Side-chain changes in a minibinder against a DUF2267 domain-containing protein

A methionine at the start of a helix, just past a run of glycines, marked the binding site on the target, a DUF2267 domain-containing protein from Hyphomicrobiales. The rest of the site was largely nonpolar and included several more methionines. All structures and outcomes described here were computed, and remain plausible predictions that no experiment has checked.

Target sequence: MNEIISRIAAAAGISEETALEAVTIILNFLKKDGPQEEVDKVIAAMPGAENLVSAEERGGGMLGNMLGGAMGAMGALNKLTSAGLDMGEIQTVTRELVKVAREHAGDEIVDKVIDGIPGLGQIV

Starting binder, 92 residues: SDAIDELQELVEGLLRVVIREIENGIDNENLYRAYFILRRVDAKIERLKERQRRGGDPEEIRRELIRLARQGQEAFLLFPRAIHEDNERRNQ

In silico complex, binder last:
Amino acid sequence: MNEIISRIAAAAGISEETALEAVTIILNFLKKDGPQEEVDKVIAAMPGAENLVSAEERGGGMLGNMLGGAMGAMGALNKLTSAGLDMGEIQTVTRELVKVAREHAGDEIVDKVIDGIPGLGQIV
Amino acid sequence: SDAIDELQELVEGLLRVVIREIENGIDNENLYRAYFILRRVDAKIERLKERQRRGGDPEEIRRELIRLARQGQEAFLLFPRAIHEDNERRNQ
């Protein structure tokens, strides 16, 4: 995981501390609001990613349960900008994390995760 | 009531992001559309909270909440498109 965080930090031009926080926000969002089986496979395939997510927060919020993952994505965006990332940095972190995920879990599973999140395919 | 508060927090958070990008000089039609949709949704959420406080019909409130949430989602989905278009302009 440290090498993955360093890679993402370098790609986005942000500190490793900020990259770690951003990756943590994104993985927890996926665990809560993404397609569960596919997300679990991606997290299991990436070294140390399970340490960043909570197993007890696999369900979505009230709106997520009613409307699907787009509400969770709005929340994740709010958290990422509160952590200090601008929109360009968020895009780069997400793209690089997706590349890392493909390297570890394969394109098919990652494509299913991306397809399960409205709007994500437009920025990766 | 918790679901209405949740939507309000999401919409107002996204509205703050949109306002910041406009203030940073992003000149994009999709960003302006997101702004106007979110402003209208935010106002309607406040009216929905008032209906709930006054004891309005829970099922009617739920249906309106879902409709407002879908409008918020529509505005949110304009964001990746607006960001992508601005990055292309700046890189060319």

The binder met the target mainly through helices 1 and 3, which together covered a surface from target M62 and L63, past M74 and L77, to M87, P118 and Q122. Each variant was made from the best design so far, the incumbent, and compared with it.

Following D42->R, the target was predicted to be bound about as well as by the incumbent. Binder position 42 lay in helix 2, where neither side chain made steady contact with the target, which probably explains why reversing the charge mattered little. The change was not kept.

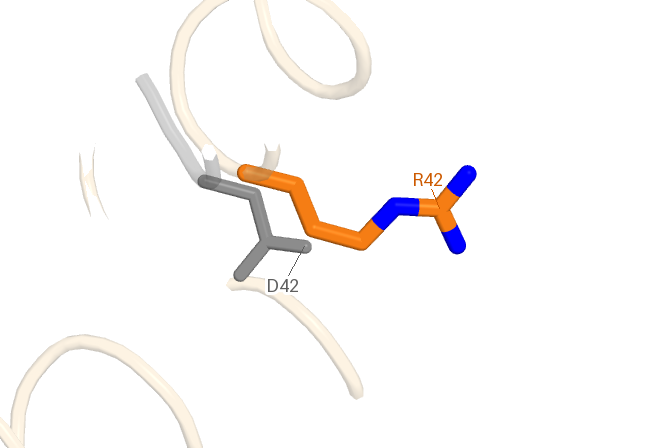
D42->R, with the old side chain gray and the new one orange; target residues, blue in close-ups, are too distant to appear here. These views use one predicted model apiece and draw its polar contacts as dashes; only those that persist from model to model count as bonds in the text.

Put simply, L10->F made the modelled binder stick less tightly. In helix 1, the leucine rested against target M71 and M74. Phenylalanine kept both and reached target G75, but binder Q73 lost target M71 and binder P80 lost target I123. The rigid ring may have been too bulky to let helix 3 settle alongside it. Leucine stayed.

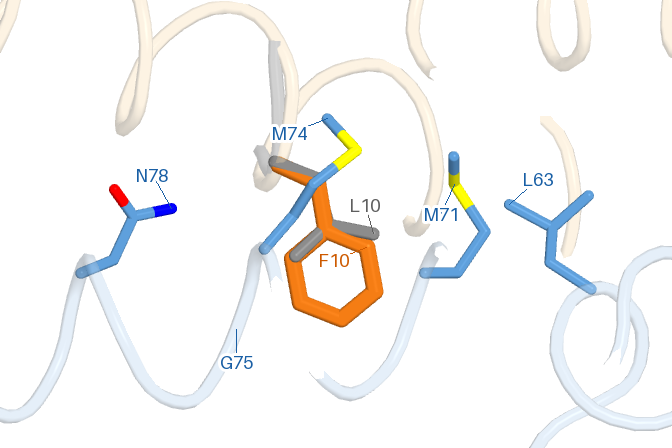
L10->F with target L63, M71, M74, G75 and N78.

In silico, the L10->Q variant's affinity declined relative to the incumbent. Glutamine only grazed target M71, M74 and G75, and binder Q73 again lost target M71. A polar amide was presumably a poor partner for the methionines. Together with the phenylalanine result, this suggested a need for a medium-sized aliphatic side chain, and L10 was retained.

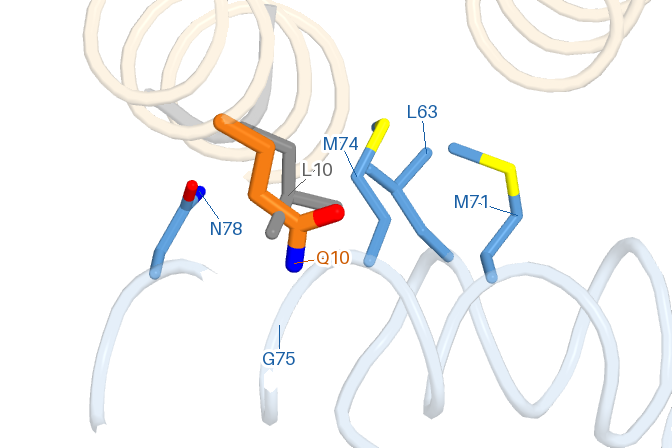
L10->Q with target L63, M71, M74, G75 and N78.

After E6->S, the target was expected to be bound less well. The helix 1 glutamate had hydrogen-bonded to the backbone of target M62 and L63 and leaned on L63, whereas serine made no lasting contact. Backbone NH groups at the start of a helix are good partners for a carboxylate, and serine was probably too short to reach them. Despite new hydrogen bonds elsewhere, to target N78 and Q122, the variant was dropped.

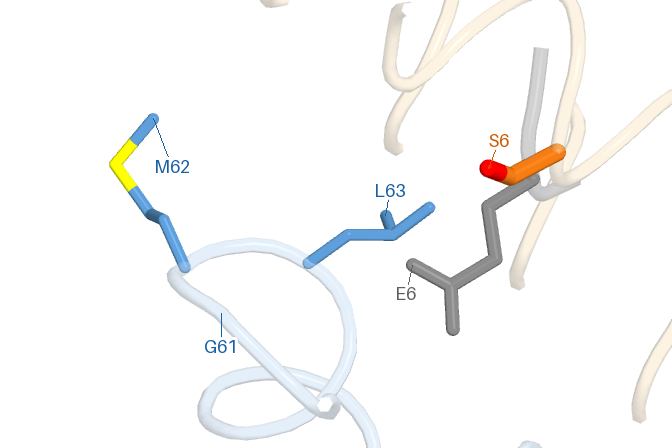
E6->S with target G61, M62 and L63.

In short, A69->K loosened the binder's predicted hold. The small helix 3 alanine had sat against target L67; with lysine, the complex could not be modelled reliably. A long, charged side chain may not fit this nonpolar spot, although there were no dependable contacts to confirm that. Alanine stayed.

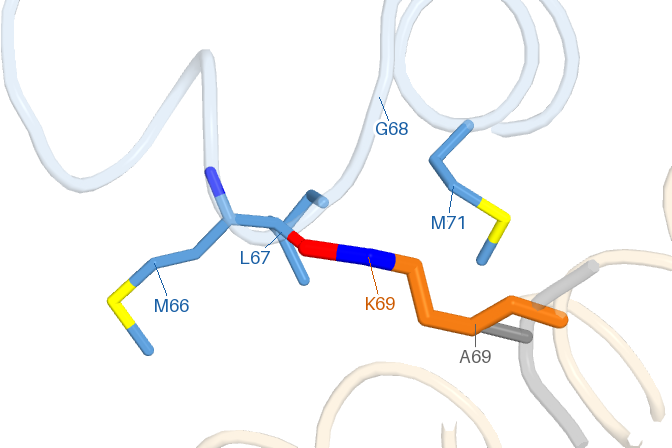
A69->K with target M66, L67, G68 and M71.

The computed affinity of the D2->Y variant was on par with the incumbent. Aspartate, in the binder's N-terminal loop, had touched target M62, while tyrosine found no steady partner. That contact therefore appeared dispensable, and the incumbent stood.

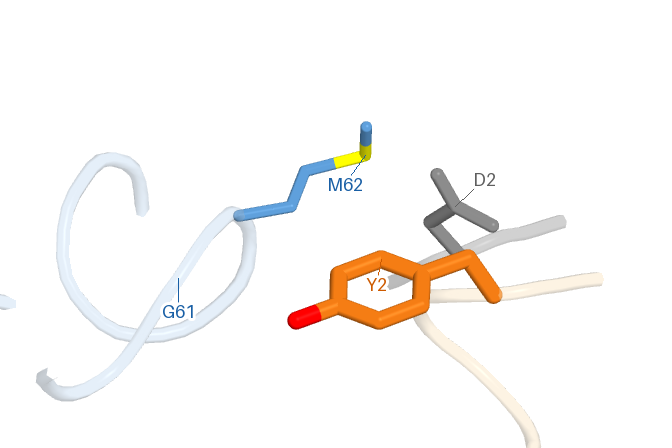
D2->Y with target G61 and M62.

Following E6->F/G13->A/R81->E, predicted binding was weaker than the incumbent's. Phenylalanine gave up the backbone hydrogen bonds and merely brushed target L63 and M71. In helix 1, A13 met target N78 more closely than glycine had, while position 81 in helix 3 stayed at the fringe of target Q122. Binder E9 gained a hydrogen bond to target N78, but packing elsewhere against target M62, L77 and I123 was lost. Removing E6 was a plausible cause, though the changes were not separated. None was kept.

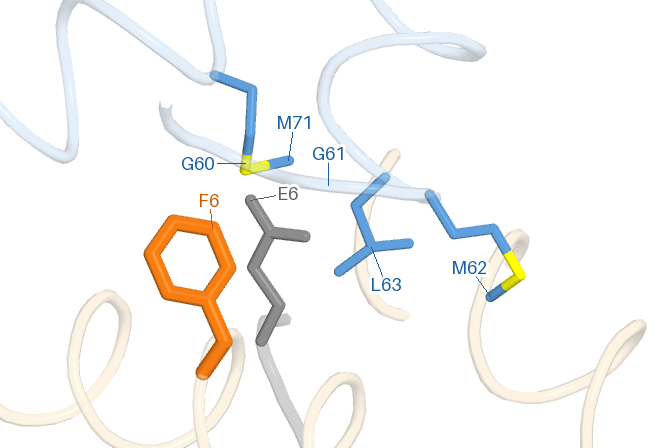
E6->F with target G60, G61, M62, L63 and M71.

Put simply, R81->K left the modelled binder sticking much as before. Both side chains are positive and both only skimmed target Q122, so the interface had little to gain or lose. Arginine remained.

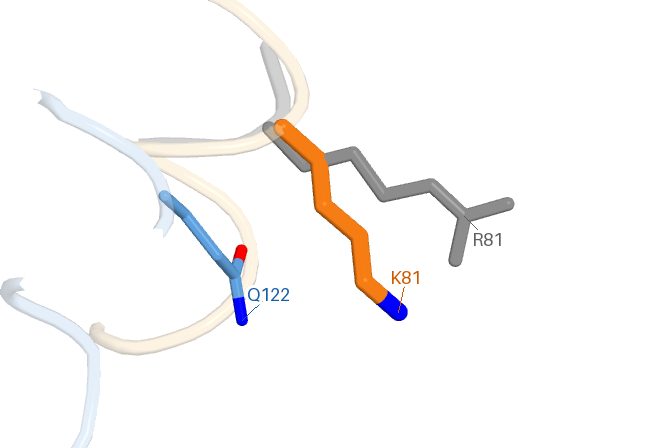
R81->K with target Q122.

In silico, the affinity of L7->T/E9->D/L77->Q fell below the incumbent's. Binder L7 in helix 1 had lain against target L63, binder L77 in helix 3 against target P118, and binder E9 just within reach of target N78. The variant gave no trustworthy arrangement and was discarded. Making two nonpolar contacts polar may have been costly, but no single change could be blamed.

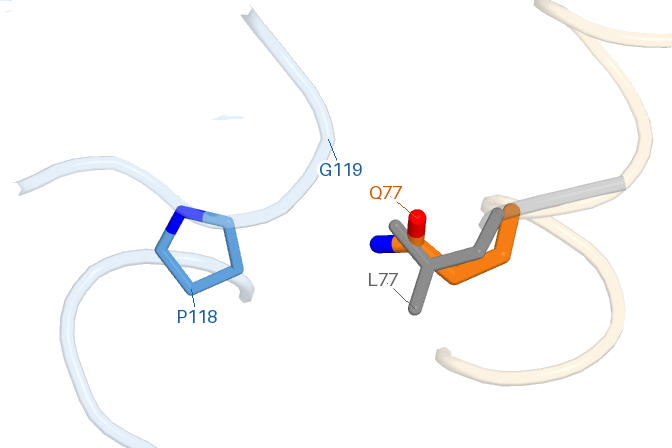
L77->Q with target P118 and G119.

With E21->K, the target was predicted to be bound less well. The helix 1 glutamate had rested on target M87, and the lysine variant could not be placed with confidence. Contact with an uncharged methionine did not explain a preference in charge. E21 was retained.

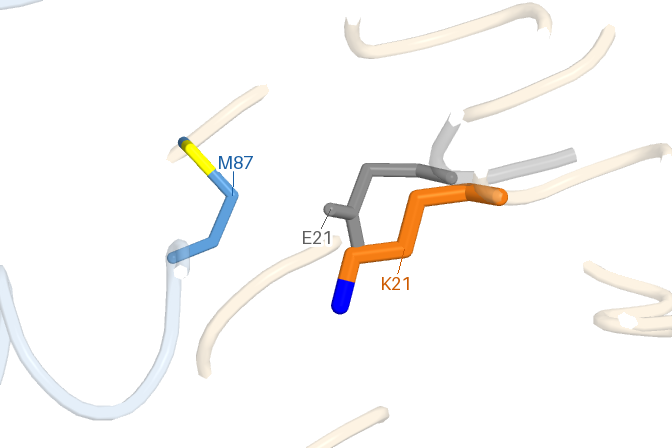
E21->K with target M87.

In plain terms, A3->L/L14->I/L77->M made the binder stick far more tightly in the model. In helix 1, L3 extended alanine's contact with target M62 to L63 and M66, and I14 added packing against target M74 and L77 while preserving a backbone hydrogen bond to N78. In helix 3, M77 kept target P118 and also reached A70. Elsewhere, binder E6 drew against target G61 and M62, binder P80 traded target I123 for G119, and binder F76 lost target L77. Fuller coverage of the methionine-rich surface probably helped, though the credit could not be divided. This variant became the incumbent.

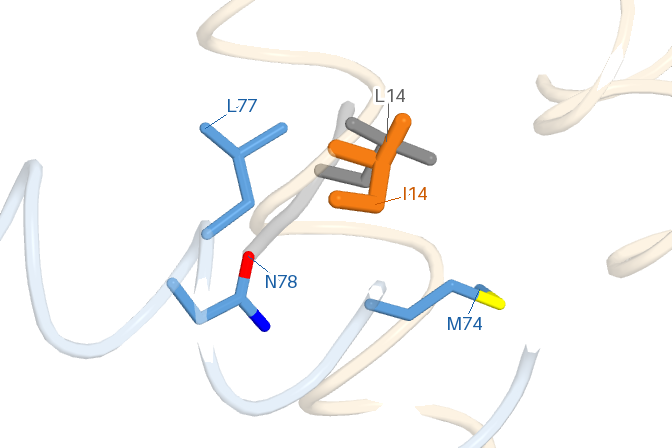
L14->I with target M74, L77 and N78.

The E21->D variant's computed affinity declined steeply relative to the new incumbent. Aspartate kept the charge but, being one methylene shorter, scarcely reached target M87. Since the long but positive lysine had also fared worse, both reach and charge may have mattered here. Glutamate stayed.

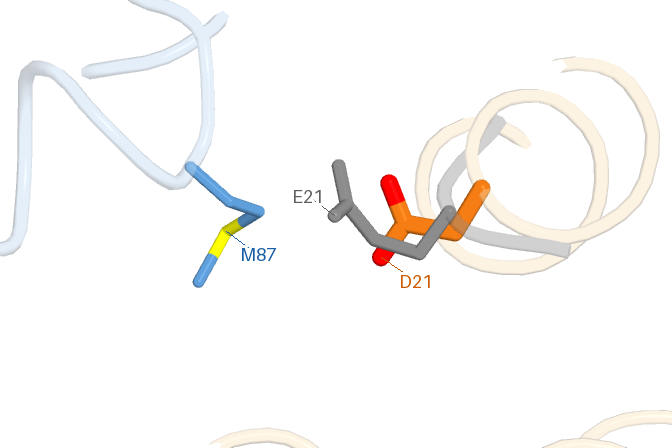
E21->D with target M87.

Following E6->W, the target was predicted to be bound far less well. Glutamate had fitted against target G61, M62 and L63 while hydrogen-bonding to the backbone, and the tryptophan variant yielded no reliable structure of the complex. A bulky indole presumably could not stand in for the carboxylate as an acceptor. The change was rejected.

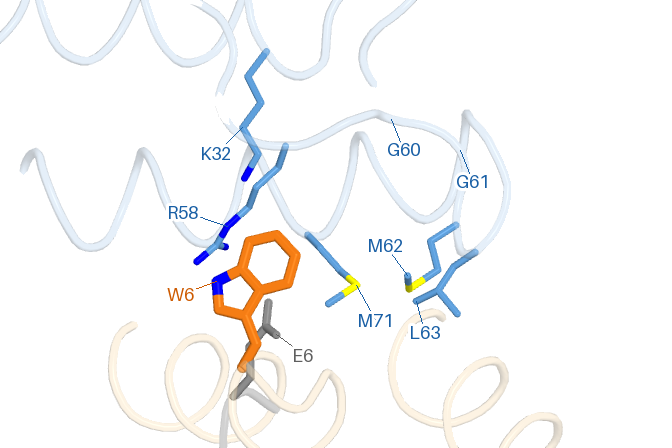
E6->W with target residues including G61, M62, L63 and M71.

Put simply, H84->G made the modelled binder stick far more tightly. The helix 3 histidine had pressed against target Q122, which glycine hardly touched. The contacts alone did not explain the gain, especially as glycine usually destabilizes helices, although removing the ring may have relieved crowding. G84 was carried forward.

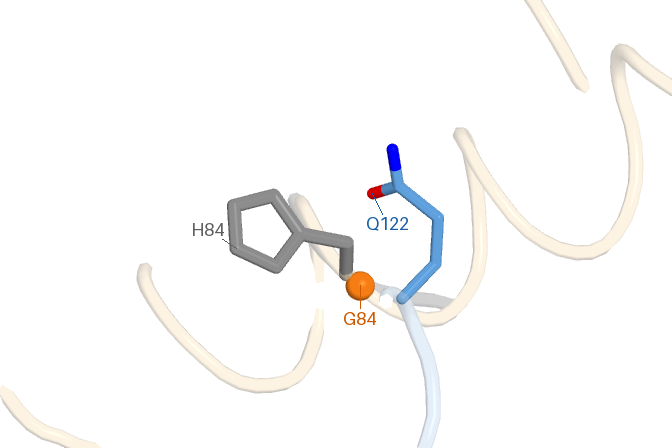
H84->G with target Q122.

In silico, the E6->M variant's affinity dropped far below the incumbent's. Methionine made only glancing contact with target L63 and lost the backbone hydrogen bonds. Among other shifts, binder L3 lost target M66 and binder F76 lost target A70. Methionine roughly matches glutamate in length, so this result, like those for serine and the aromatics, pointed to the carboxylate as the important feature. E6 was kept.

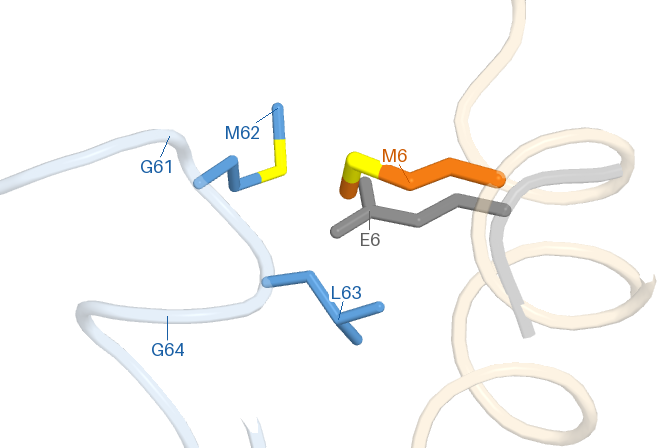
E6->M with target G61, M62, L63 and G64.

After P80->L, the target was expected to be bound better than by the incumbent. Proline in helix 3 had contacted target G119, and leucine spanned both G119 and Q122. The larger nonpolar side chain, and perhaps a more regular helix without proline, apparently outweighed the loss of binder I14's hydrogen bond to target N78 and of contacts from binder V17 and M77 to target T81 and A70, respectively. This variant became the incumbent.

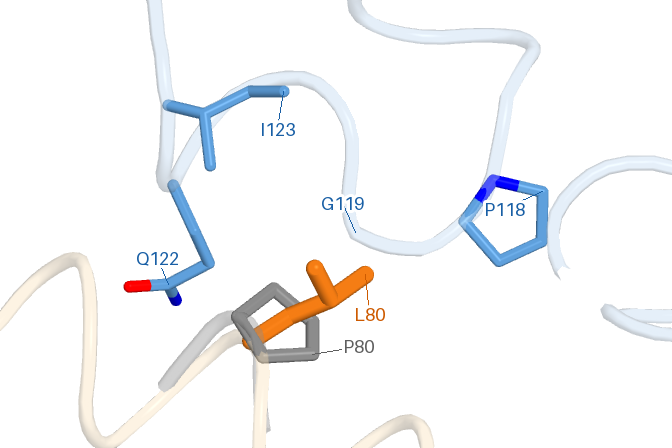
P80->L with target P118, G119, Q122 and I123.

In short, S1->D left the binder's predicted hold about the same. Neither residue at the tip of the N-terminal loop engaged the target steadily, so the added charge probably had nothing to act on. Serine stayed.

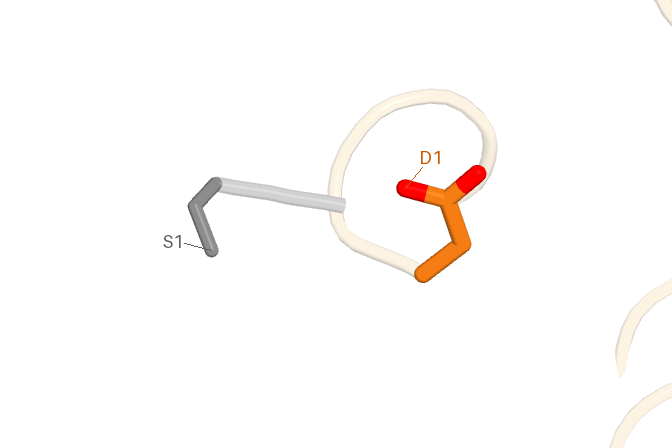
S1->D, with the old binder laid onto the new pose and no target residue near enough to draw.

The computed affinity of S1->M was on par with the incumbent. Unlike serine, methionine brushed target M62, and binder V17 gained contact with target L77, but these additions seemed too marginal to matter. The change was not adopted.

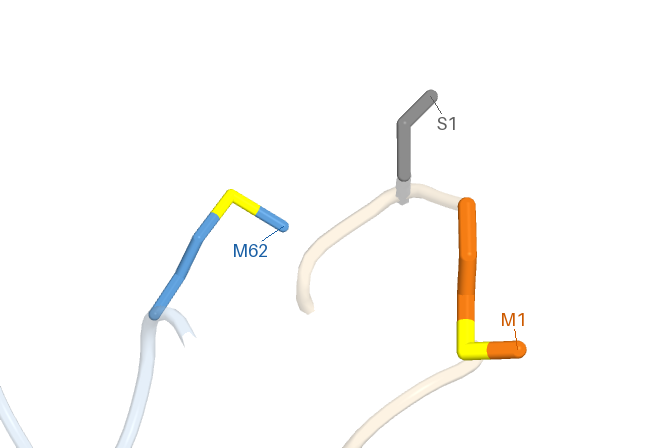
S1->M with target M62.

The best design overall carried A3->L/L14->I/L77->M/P80->L/H84->G. It was predicted to bind far better than the starting binder, with a confidently modelled interface.

Final binder: SDLIDELQELVEGILRVVIREIENGIDNENLYRAYFILRRVDAKIERLKERQRRGGDPEEIRRELIRLARQGQEAFMLFLRAIGEDNERRNQ

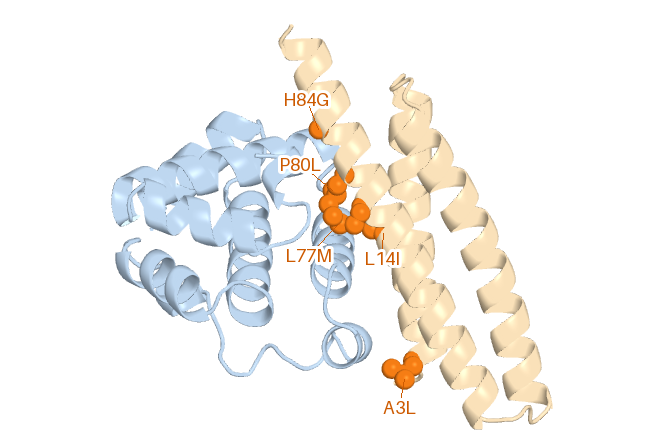
The final complex, with the target pale blue, the binder pale orange and side chains that differ from the start as orange spheres.

Overall, the predictions favored broad nonpolar coverage anchored by a few polar side chains. Binder position 6 called for glutamate, hydrogen-bonded to the backbone of target M62 and L63, and position 21 for glutamate beside target M87. Along helix 1, aliphatic L3, L7, L10 and I14 covered target M62, L63, M66, M74 and L77. On helix 3, binder F76 lay across target A70, A73, M74 and L77, binder M77 and L80 covered target P118, G119 and Q122, and binder Q73 and N87 hydrogen-bonded to target G68 and Q91. Leucine was favored over proline at binder position 80 and glycine over histidine at 84, while L3, I14 and M77 were supported only as a set. Changes at binder positions 1, 2 and 42, and lysine at 81, made little difference. The predictions argued against replacing E6, shortening E21 or reversing its charge, placing an aromatic or polar side chain at position 10, and putting lysine in place of the small A69.